A nanobody against the bacterial toxin RelE

The target is the addiction module toxin RelE: MRVIALSTLKACWENNQALMDAREPALAWYRHVQKANWSTPADVKRDFRNASILRDGRVVFNIAGNKYRLVVWINYAYRVVYIRFIGTHAQYDAIDAQTI

The starting nanobody is: EVQLQASGGGLVQAGGSLRLSCAASGRTFSRSPMAWFRQAPGKEREFVTAINSSGGRASYTDSVKGRFTISRDNAKNTVYLEMNSLKPEDTAVYYCATPDLRKVIVGFSPEEMGYWGQGTQVTVSS

Structure prediction before any mutation:
């Protein structure tokens, strides 16, 4: 999959040193997704069993266990993953994953 | 484009209460999360609280949990901050803000917010 964008993912810990423990798990997620060939939500769930599958290509991943949430929009036809949100579990409570 | 205006600040004694308001105009308020930040003199702007677009879920910084309550009225395009049990440490200029939903949201860091209101001063005397 093409992930848009790595710089967005890096901003999580580059803008807040307290979140530095997100770095290695988020980069591991990124490297896996770059090599993944997802055609359906079932393929995503096979690779990430704890992922939440939402409507319209939206998916929520857990990063570093339950510490962080990563919200993406997947266009399966073009094999593109758009990053929409990354933050702590507490910060995730103040957003709507389906619409951001 | 979004325009935000915070109001309701003032001088209050420690242990007192204030209610701040943030009026929004322009684009669709009801689809956006809203946040409050504050900046004390000589310090960086810090996150206080945020609320999701429906008003059903909120997040608070640890120092204000149990004392502050964020709410919203989407019919009035307004966000509120009810501040109780105020402490001198709460003295700051308070700002409302919202992310630009055309951009990615990276936490609720001040660097990643899209739109800011003018601030309202809150002063808590001992």
């Amino acid at each position: 999959m093409r992930v848009i964008a790595l710089s967005t993912l890096k901003a999580c810990w580059e803008n807040n040193q307290a979140l530095m423990d997100a770095r290695e798990p988020a980069l591991a997620w990124y490297r896996h997704v770059q090599k993944a060939n997802w055609s359906t939500p079932a393929d995503v769930k096979r690779d990430f069993r704890n992922a939440s599958i939402l409507r319209d290509g939206r998916v929520v991943f857990n990063i570093a266990g339950n510490k962080y949430r990563l919200v993406v929009w997947i266009n399966y036809a073009y094999r593109v993953v758009y990053i929409r949100f990354i933050g702590t579990h507490a910060q995730y409570d103040a957003i709507d994953a389906q619409t951001i | 484009e979004v325009q935000l205006q915070a109001s309701g600040g003032g001088l209050v004694q420690a242990g007192g209460s204030l209610r701040l308001s943030c009026a929004a105009s322009g684009r669709t308020f009801s689809r956006s999360p809203m946040a409050w930040f504050r900046q004390a003199p000589g310090k960086e702007r810090e996150f206080v609280t945020a609320i999701n677009s429906s008003g059903g879920r909120a997040s608070y910084t640890d120092s204000v949990k149990g004392r502050f309550t964020i709410s919203r009225d989407n019919a009035k395009n307004t966000v509120y901050l009810e501040m109780n049990s105020l402490k001198p440490e709460d003295t700051a200029v308070y700002y409302c803000a919202t992310p630009d939903l055309r951009k990615v949201i990276v936490g609720f860091s001040p660097e990643e917010m899209g739109y800011w209101g003018q601030g309202t001063q809150v002063t808590v005397s001992s």

The site joins a strand of the toxin, Ile83 to Gly87, with nearby helices and the tail ending at Ile100. The nanobody's CDR3 pairs with the strand, while CDR2 lies against the toxin's Ala90 to Asp96. Numbering is sequential along each chain, not by an antibody scheme. Every structure here is predicted, and every statement about binding is inferred from those structures without measurement. Mutations are always in the nanobody, and each variant is compared with the baseline, the best design so far.

The first variant changes serine 53 to glycine and serine 59 to arginine. These CDR2 serines hydrogen-bond to the toxin's Asp96 and Ala90 backbone, respectively. Predicted binding is much weaker, and no reliable complex emerges. Losing the small hydroxyl groups may be responsible.

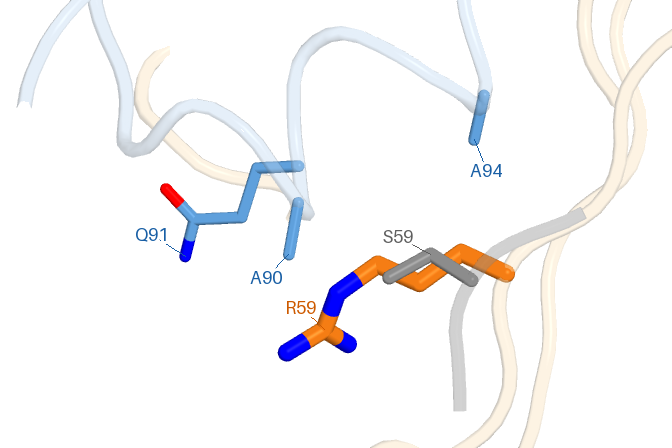
Serine 59 to arginine near the toxin's Ala90, Gln91 and Ala94, with the old side chain gray, the new one orange and target residues blue. In every panel, a dashed line is a polar contact in that particular model; the description keeps to bonds found in a majority of the models.

Next come proline 33 to valine in CDR1 and isoleucine 51 to phenylalanine in CDR2. Both original residues graze the toxin's Ala94, and the proline also Ile95. Computed binding drops sharply, leaving the pose uncertain. Such faint contacts do not explain the loss.

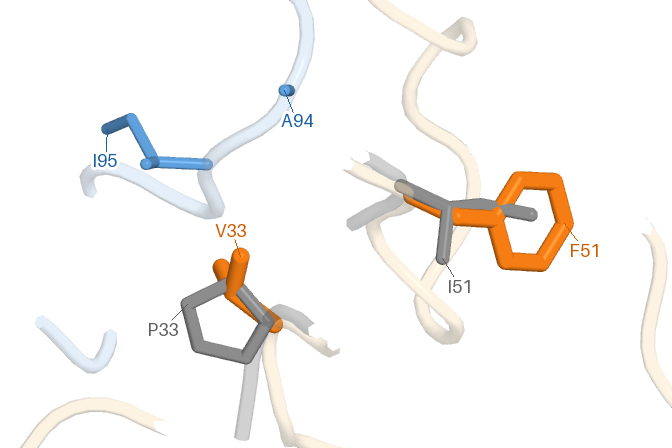
Proline 33 to valine and isoleucine 51 to phenylalanine, with the toxin's Ala94 and Ile95.

In CDR3, valine 104 to lysine accompanies phenylalanine 108 to tyrosine. The valine rests on the toxin's Thr8, Ile83 and Arg84, the phenylalanine on Gln91, Ala94 and Ile95. By the model, this variant is far less likely to bind, and it finds no convincing placement. A positive charge beside the toxin's Arg84, or a buried hydroxyl, could be costly.

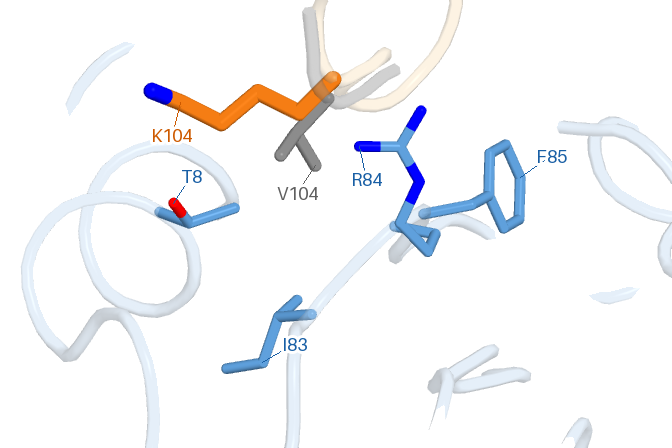
Valine 104 to lysine, with the toxin's Thr8, Ile83, Arg84 and Phe85.

Serine 109 to tyrosine and glutamate 112 to serine alter a residue with no steady contact and one that hydrogen-bonds to the toxin's Asn15. Predicted binding is much stronger, and this variant becomes the baseline. Tyr109 packs against the toxin's Asn16, Leu19 and Gln91 and hydrogen-bonds to Gln91, while Ser112 gives up the Asn15 bond. The added surface plausibly helps, though the mutations are not tested separately.

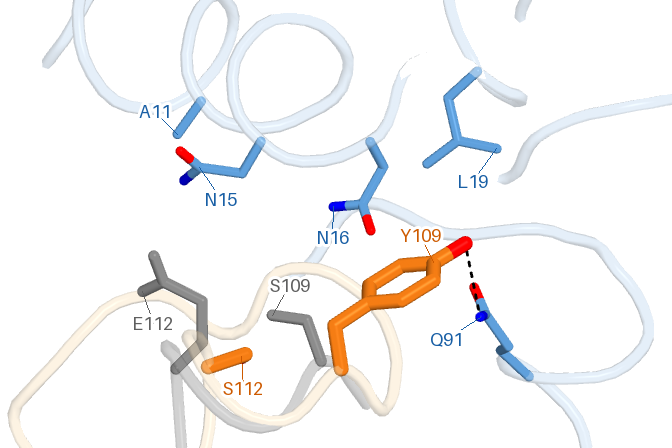
Serine 109 to tyrosine and glutamate 112 to serine, with the toxin's Asn15, Asn16, Leu19 and Gln91.

Another variant combines proline 33 to glycine, serine 53 to asparagine and glycine 107 to arginine. The proline now packs against the toxin's Ile95, the serine bonds to Asp96, and the glycine pairs backbone to backbone with Ile86. Computed binding falls steeply, with no dependable pose. One possibility is that arginine cannot fit where the backbones meet.

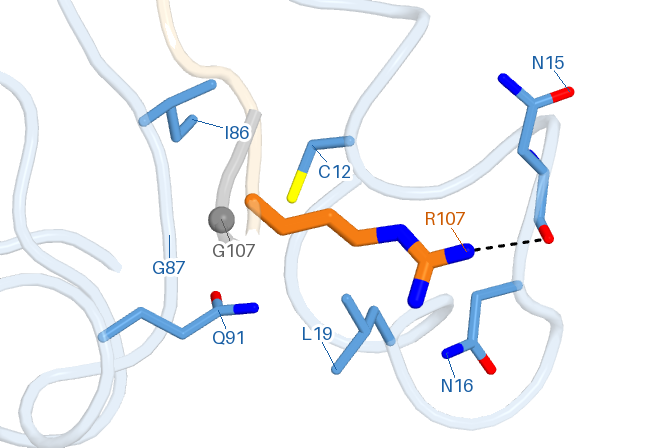
Glycine 107 to arginine, with the toxin's Leu19, Ile86, Gly87 and Gln91.

Isoleucine 51 to lysine comes with leucine 101 to arginine. The isoleucine brushes the toxin's Ala94; the leucine packs against Ile100 and bonds through its backbone to Arg84. The model makes binding far less likely. Arg101 keeps the backbone bond but trades the packing for a bond to the toxin's Thr99 backbone. The nanobody's Asn52 and Ser53 lose their bonds to the toxin's Asp96, and a new one from Ser54 apparently does not compensate.

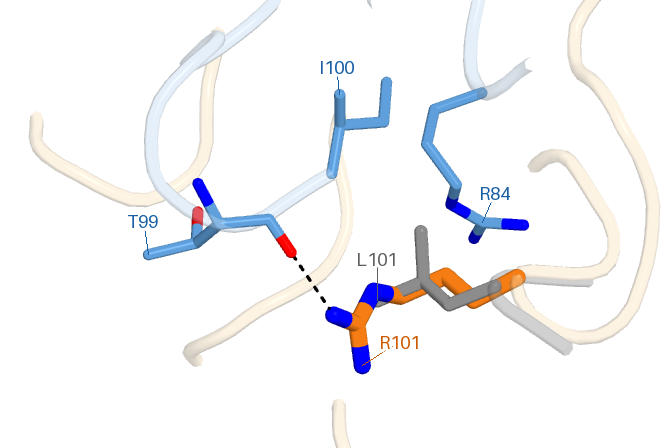
Leucine 101 to arginine, with the toxin's Arg84, Thr99 and Ile100.

Leucine 101 to tyrosine is paired with tyrosine 109 to valine, replacing the residues that cover the toxin's Ile100 and its Asn16, Leu19 and Gln91. Predicted binding is far weaker. Tyr101 preserves the leucine's contacts, but Val109 has no steady partner, and the nanobody's Asn52 loses the toxin's Asp96. Valine is probably too short to stand in for the ring.

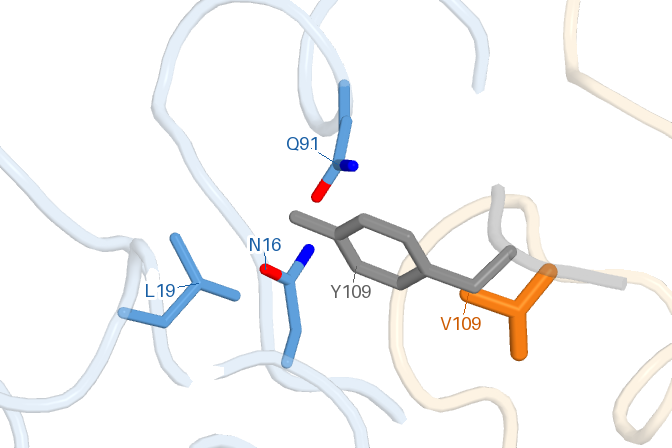
Tyrosine 109 to valine, with the toxin's Asn16, Leu19 and Gln91.

Alanine 58 to serine and phenylalanine 108 to valine change a residue just touching the toxin's Asp93 and the ring against Gln91, Ala94 and Ile95. Computed binding goes down greatly, and the complex cannot be placed with confidence. A short, β-branched valine may fill the ring's space poorly.

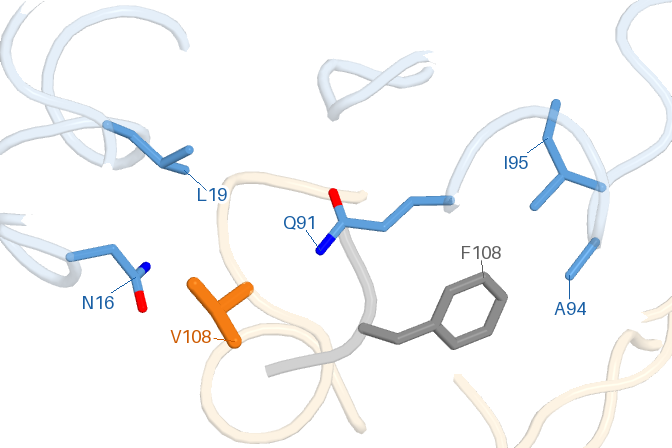
Phenylalanine 108 to valine, laid onto the earlier design's pose, with the toxin's Gln91, Ala94 and Ile95.

The next mutations are asparagine 52 to arginine, valine 104 to proline and valine 106 to isoleucine. The asparagine contacts the toxin's Ala94 to Asp96, Val104 touches Thr8, Ile83 and Arg84, and Val106 touches Cys12 and Ile86. This variant is more likely to bind, by the model, and all three mutations enter the baseline. Arg52 pairs with the backbone of the toxin's Ala94, Pro104 retains the valine's contacts, and Ile106 covers Thr8, Ala11 and Ile86. Residues 52 and 53 lose their bonds to the toxin's Asp96, so these seem dispensable here. A stiffer loop and fuller nonpolar packing may both contribute.

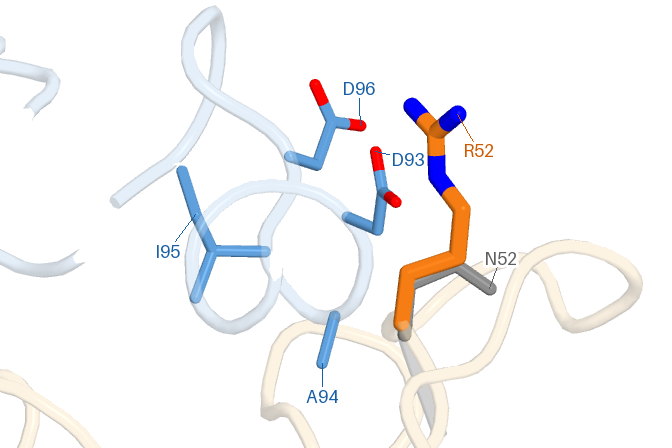
Asparagine 52 to arginine, with the toxin's Asp93, Ala94, Ile95 and Asp96.

Proline 33 to glutamine, lysine 103 to tryptophan and isoleucine 105 to threonine follow. The proline skims the toxin's Ala94 and Ile95, and the lysine skims Arg84; the isoleucine pairs with the strand and packs against Phe85 and Ile100. Predicted binding weakens greatly. Thr105 keeps those contacts, but the nanobody's Tyr109 loses the toxin's Gln91. Threonine may be too small and polar for its hydrophobic neighbors.

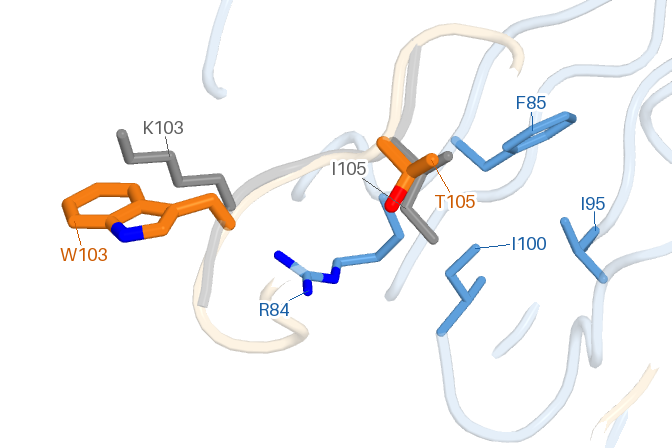
Isoleucine 105 to threonine and lysine 103 to tryptophan, with the toxin's Arg84, Phe85, Ile95 and Ile100.

Arginine 52 to glutamate and glycine 107 to tryptophan replace residues whose backbones bond to the toxin's Ala94 and Ile86. Computed binding is much lower. Both pairings disappear, as does Tyr109's hold on the toxin's Gln91. The bulky ring probably pries the loop from the strand, and glutamate may be repelled by the toxin's Asp93 and Asp96.

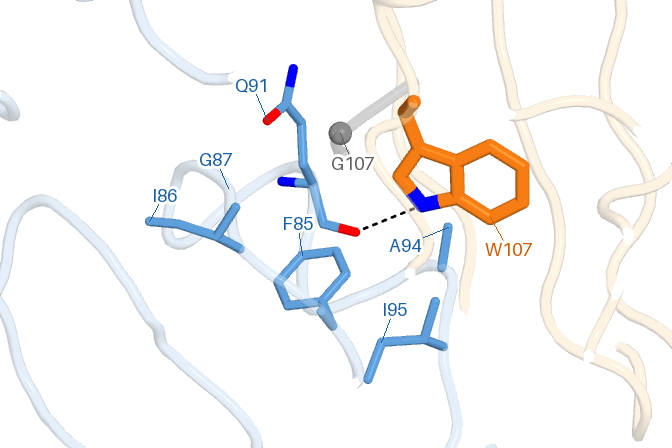
Glycine 107 to tryptophan, with the toxin's Phe85, Ile86, Gly87 and Gln91.

Arginine 31 to histidine, at a CDR1 position grazing the toxin's Thr99, joins isoleucine 105 to arginine, on Phe85 and Ile100. The model finds binding far less likely and offers no trustworthy pose. Burying a charge against these hydrophobic residues is a likely cause.

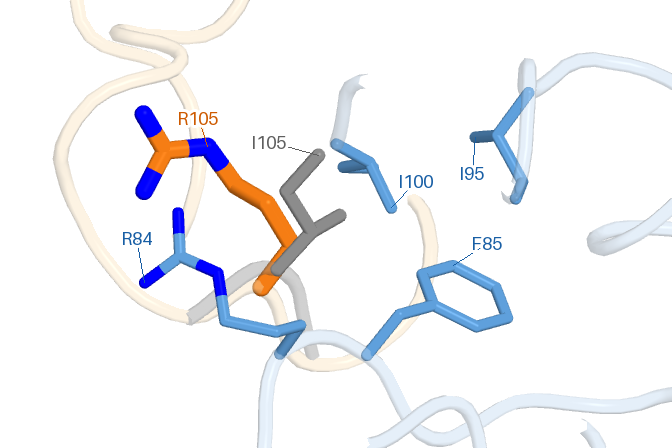
Isoleucine 105 to arginine, with the toxin's Arg84, Phe85, Ile95 and Ile100.

Serine 53 to threonine and arginine 102 to glutamate affect marginal contacts, the serine's with the toxin's Asp96 and Thr99 and the arginine's with Arg84. Predicted binding is weaker. Thr53 restores hydrogen bonding to the toxin's Asp96, while Glu102 has no steady partner. The contacts leave the decline unexplained.

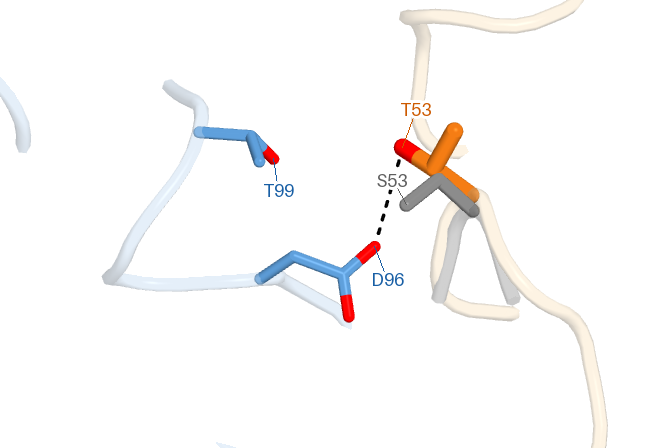
Serine 53 to threonine, with the toxin's Asp96 and Thr99.

Serine 53 to isoleucine changes the same marginal residue, together with arginine 57 to leucine, where the arginine forms a salt bridge with the toxin's Asp93. Computed binding goes far down. Ile53 packs against the toxin's Asp96, and Leu57 hardly reaches Asp93. Nonpolar side chains are probably poor partners for this acidic surface.

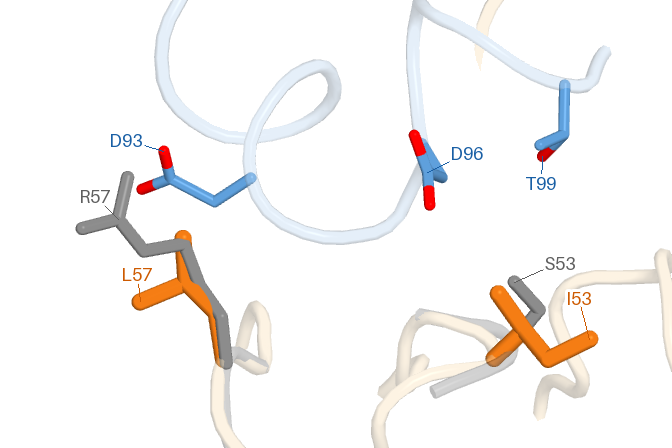
Serine 53 to isoleucine and arginine 57 to leucine, with the toxin's Asp93, Asp96 and Thr99.

A further variant carries serine 53 to asparagine, proline 104 to glycine and glycine 107 to serine. The serine lightly touches the toxin's Asp96 and Thr99, the proline covers Thr8, Ile83 and Arg84, and the glycine pairs with Ile86. Binding is much less likely, by the model. Gly104 loses most of the packing. Ser107 bonds to the toxin's Ile86 through its side chain, but the backbone pairing of residues 105 and 107 with Ile86 is gone. Even a small side chain may disturb the strand, as may a more flexible loop.

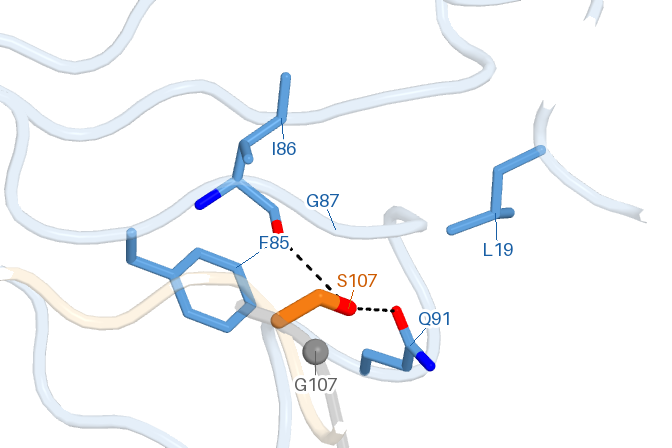
Glycine 107 to serine, with the toxin's Phe85, Ile86, Gly87 and Gln91.

Glycine 56 to serine and phenylalanine 108 to leucine change a CDR2 residue without steady contact and the ring on the toxin's Gln91, Ala94 and Ile95. Predicted binding is stronger, and both mutations are kept. Ser56 still has no partner, and Leu108 packs only against the toxin's Gln91. Elsewhere, the nanobody's Pro33, Arg52 and Leu101 gain contacts with the toxin's Ile95, Asp93 and Ile100, respectively, while Pro104 and Tyr109 lose some packing. Leucine, longer than valine, may fill enough space while letting its neighbors settle.

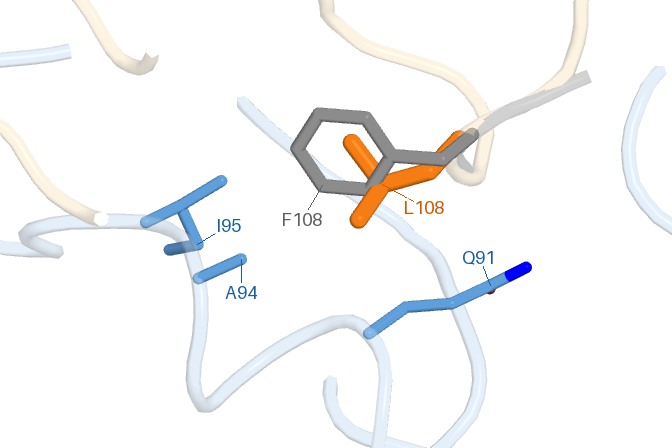
Phenylalanine 108 to leucine, with the toxin's Gln91, Ala94 and Ile95.

This last variant is the best overall, with a confidently modelled interface and much stronger predicted binding than the start: EVQLQASGGGLVQAGGSLRLSCAASGRTFSRSPMAWFRQAPGKEREFVTAIRSSGSRASYTDSVKGRFTISRDNAKNTVYLEMNSLKPEDTAVYYCATPDLRKPIIGLYPESMGYWGQGTQVTVSS

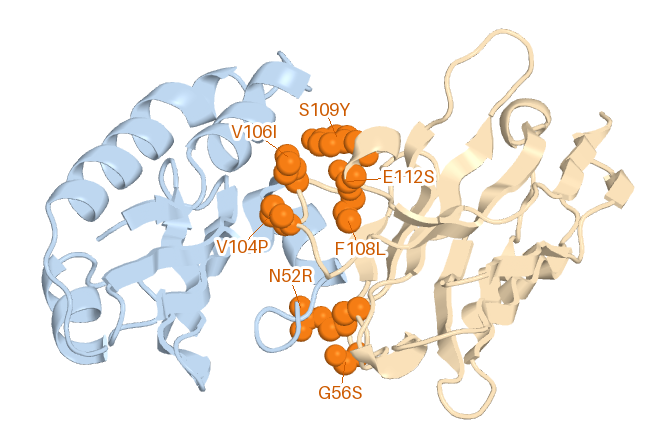
The final complex, with the toxin pale blue, the nanobody pale orange and side chains that differ from the start as orange spheres.

Because the mutations come in groups, preferences at single positions remain inferences. The predictions favor a CDR3 that pairs its backbone with the toxin's Arg84 and Ile86, with glycine at 107 and nonpolar side chains around it. These are leucine at 101 and isoleucine at 105 for the toxin's Ile100 and Phe85, proline at 104 and isoleucine at 106 near Thr8, and leucine at 108 against Gln91. Tyrosine at 109 extends the interface to the toxin's Asn16 and Gln91. In CDR2, they favor arginines at 52 and 57 facing the toxin's Asp93 to Ile95, and serine at 59 bonding to the Ala90 backbone. They disfavor any side chain at 107, polar or charged residues at 105, valine at 108 or 109, and loss of the salt bridge to the toxin's Asp93.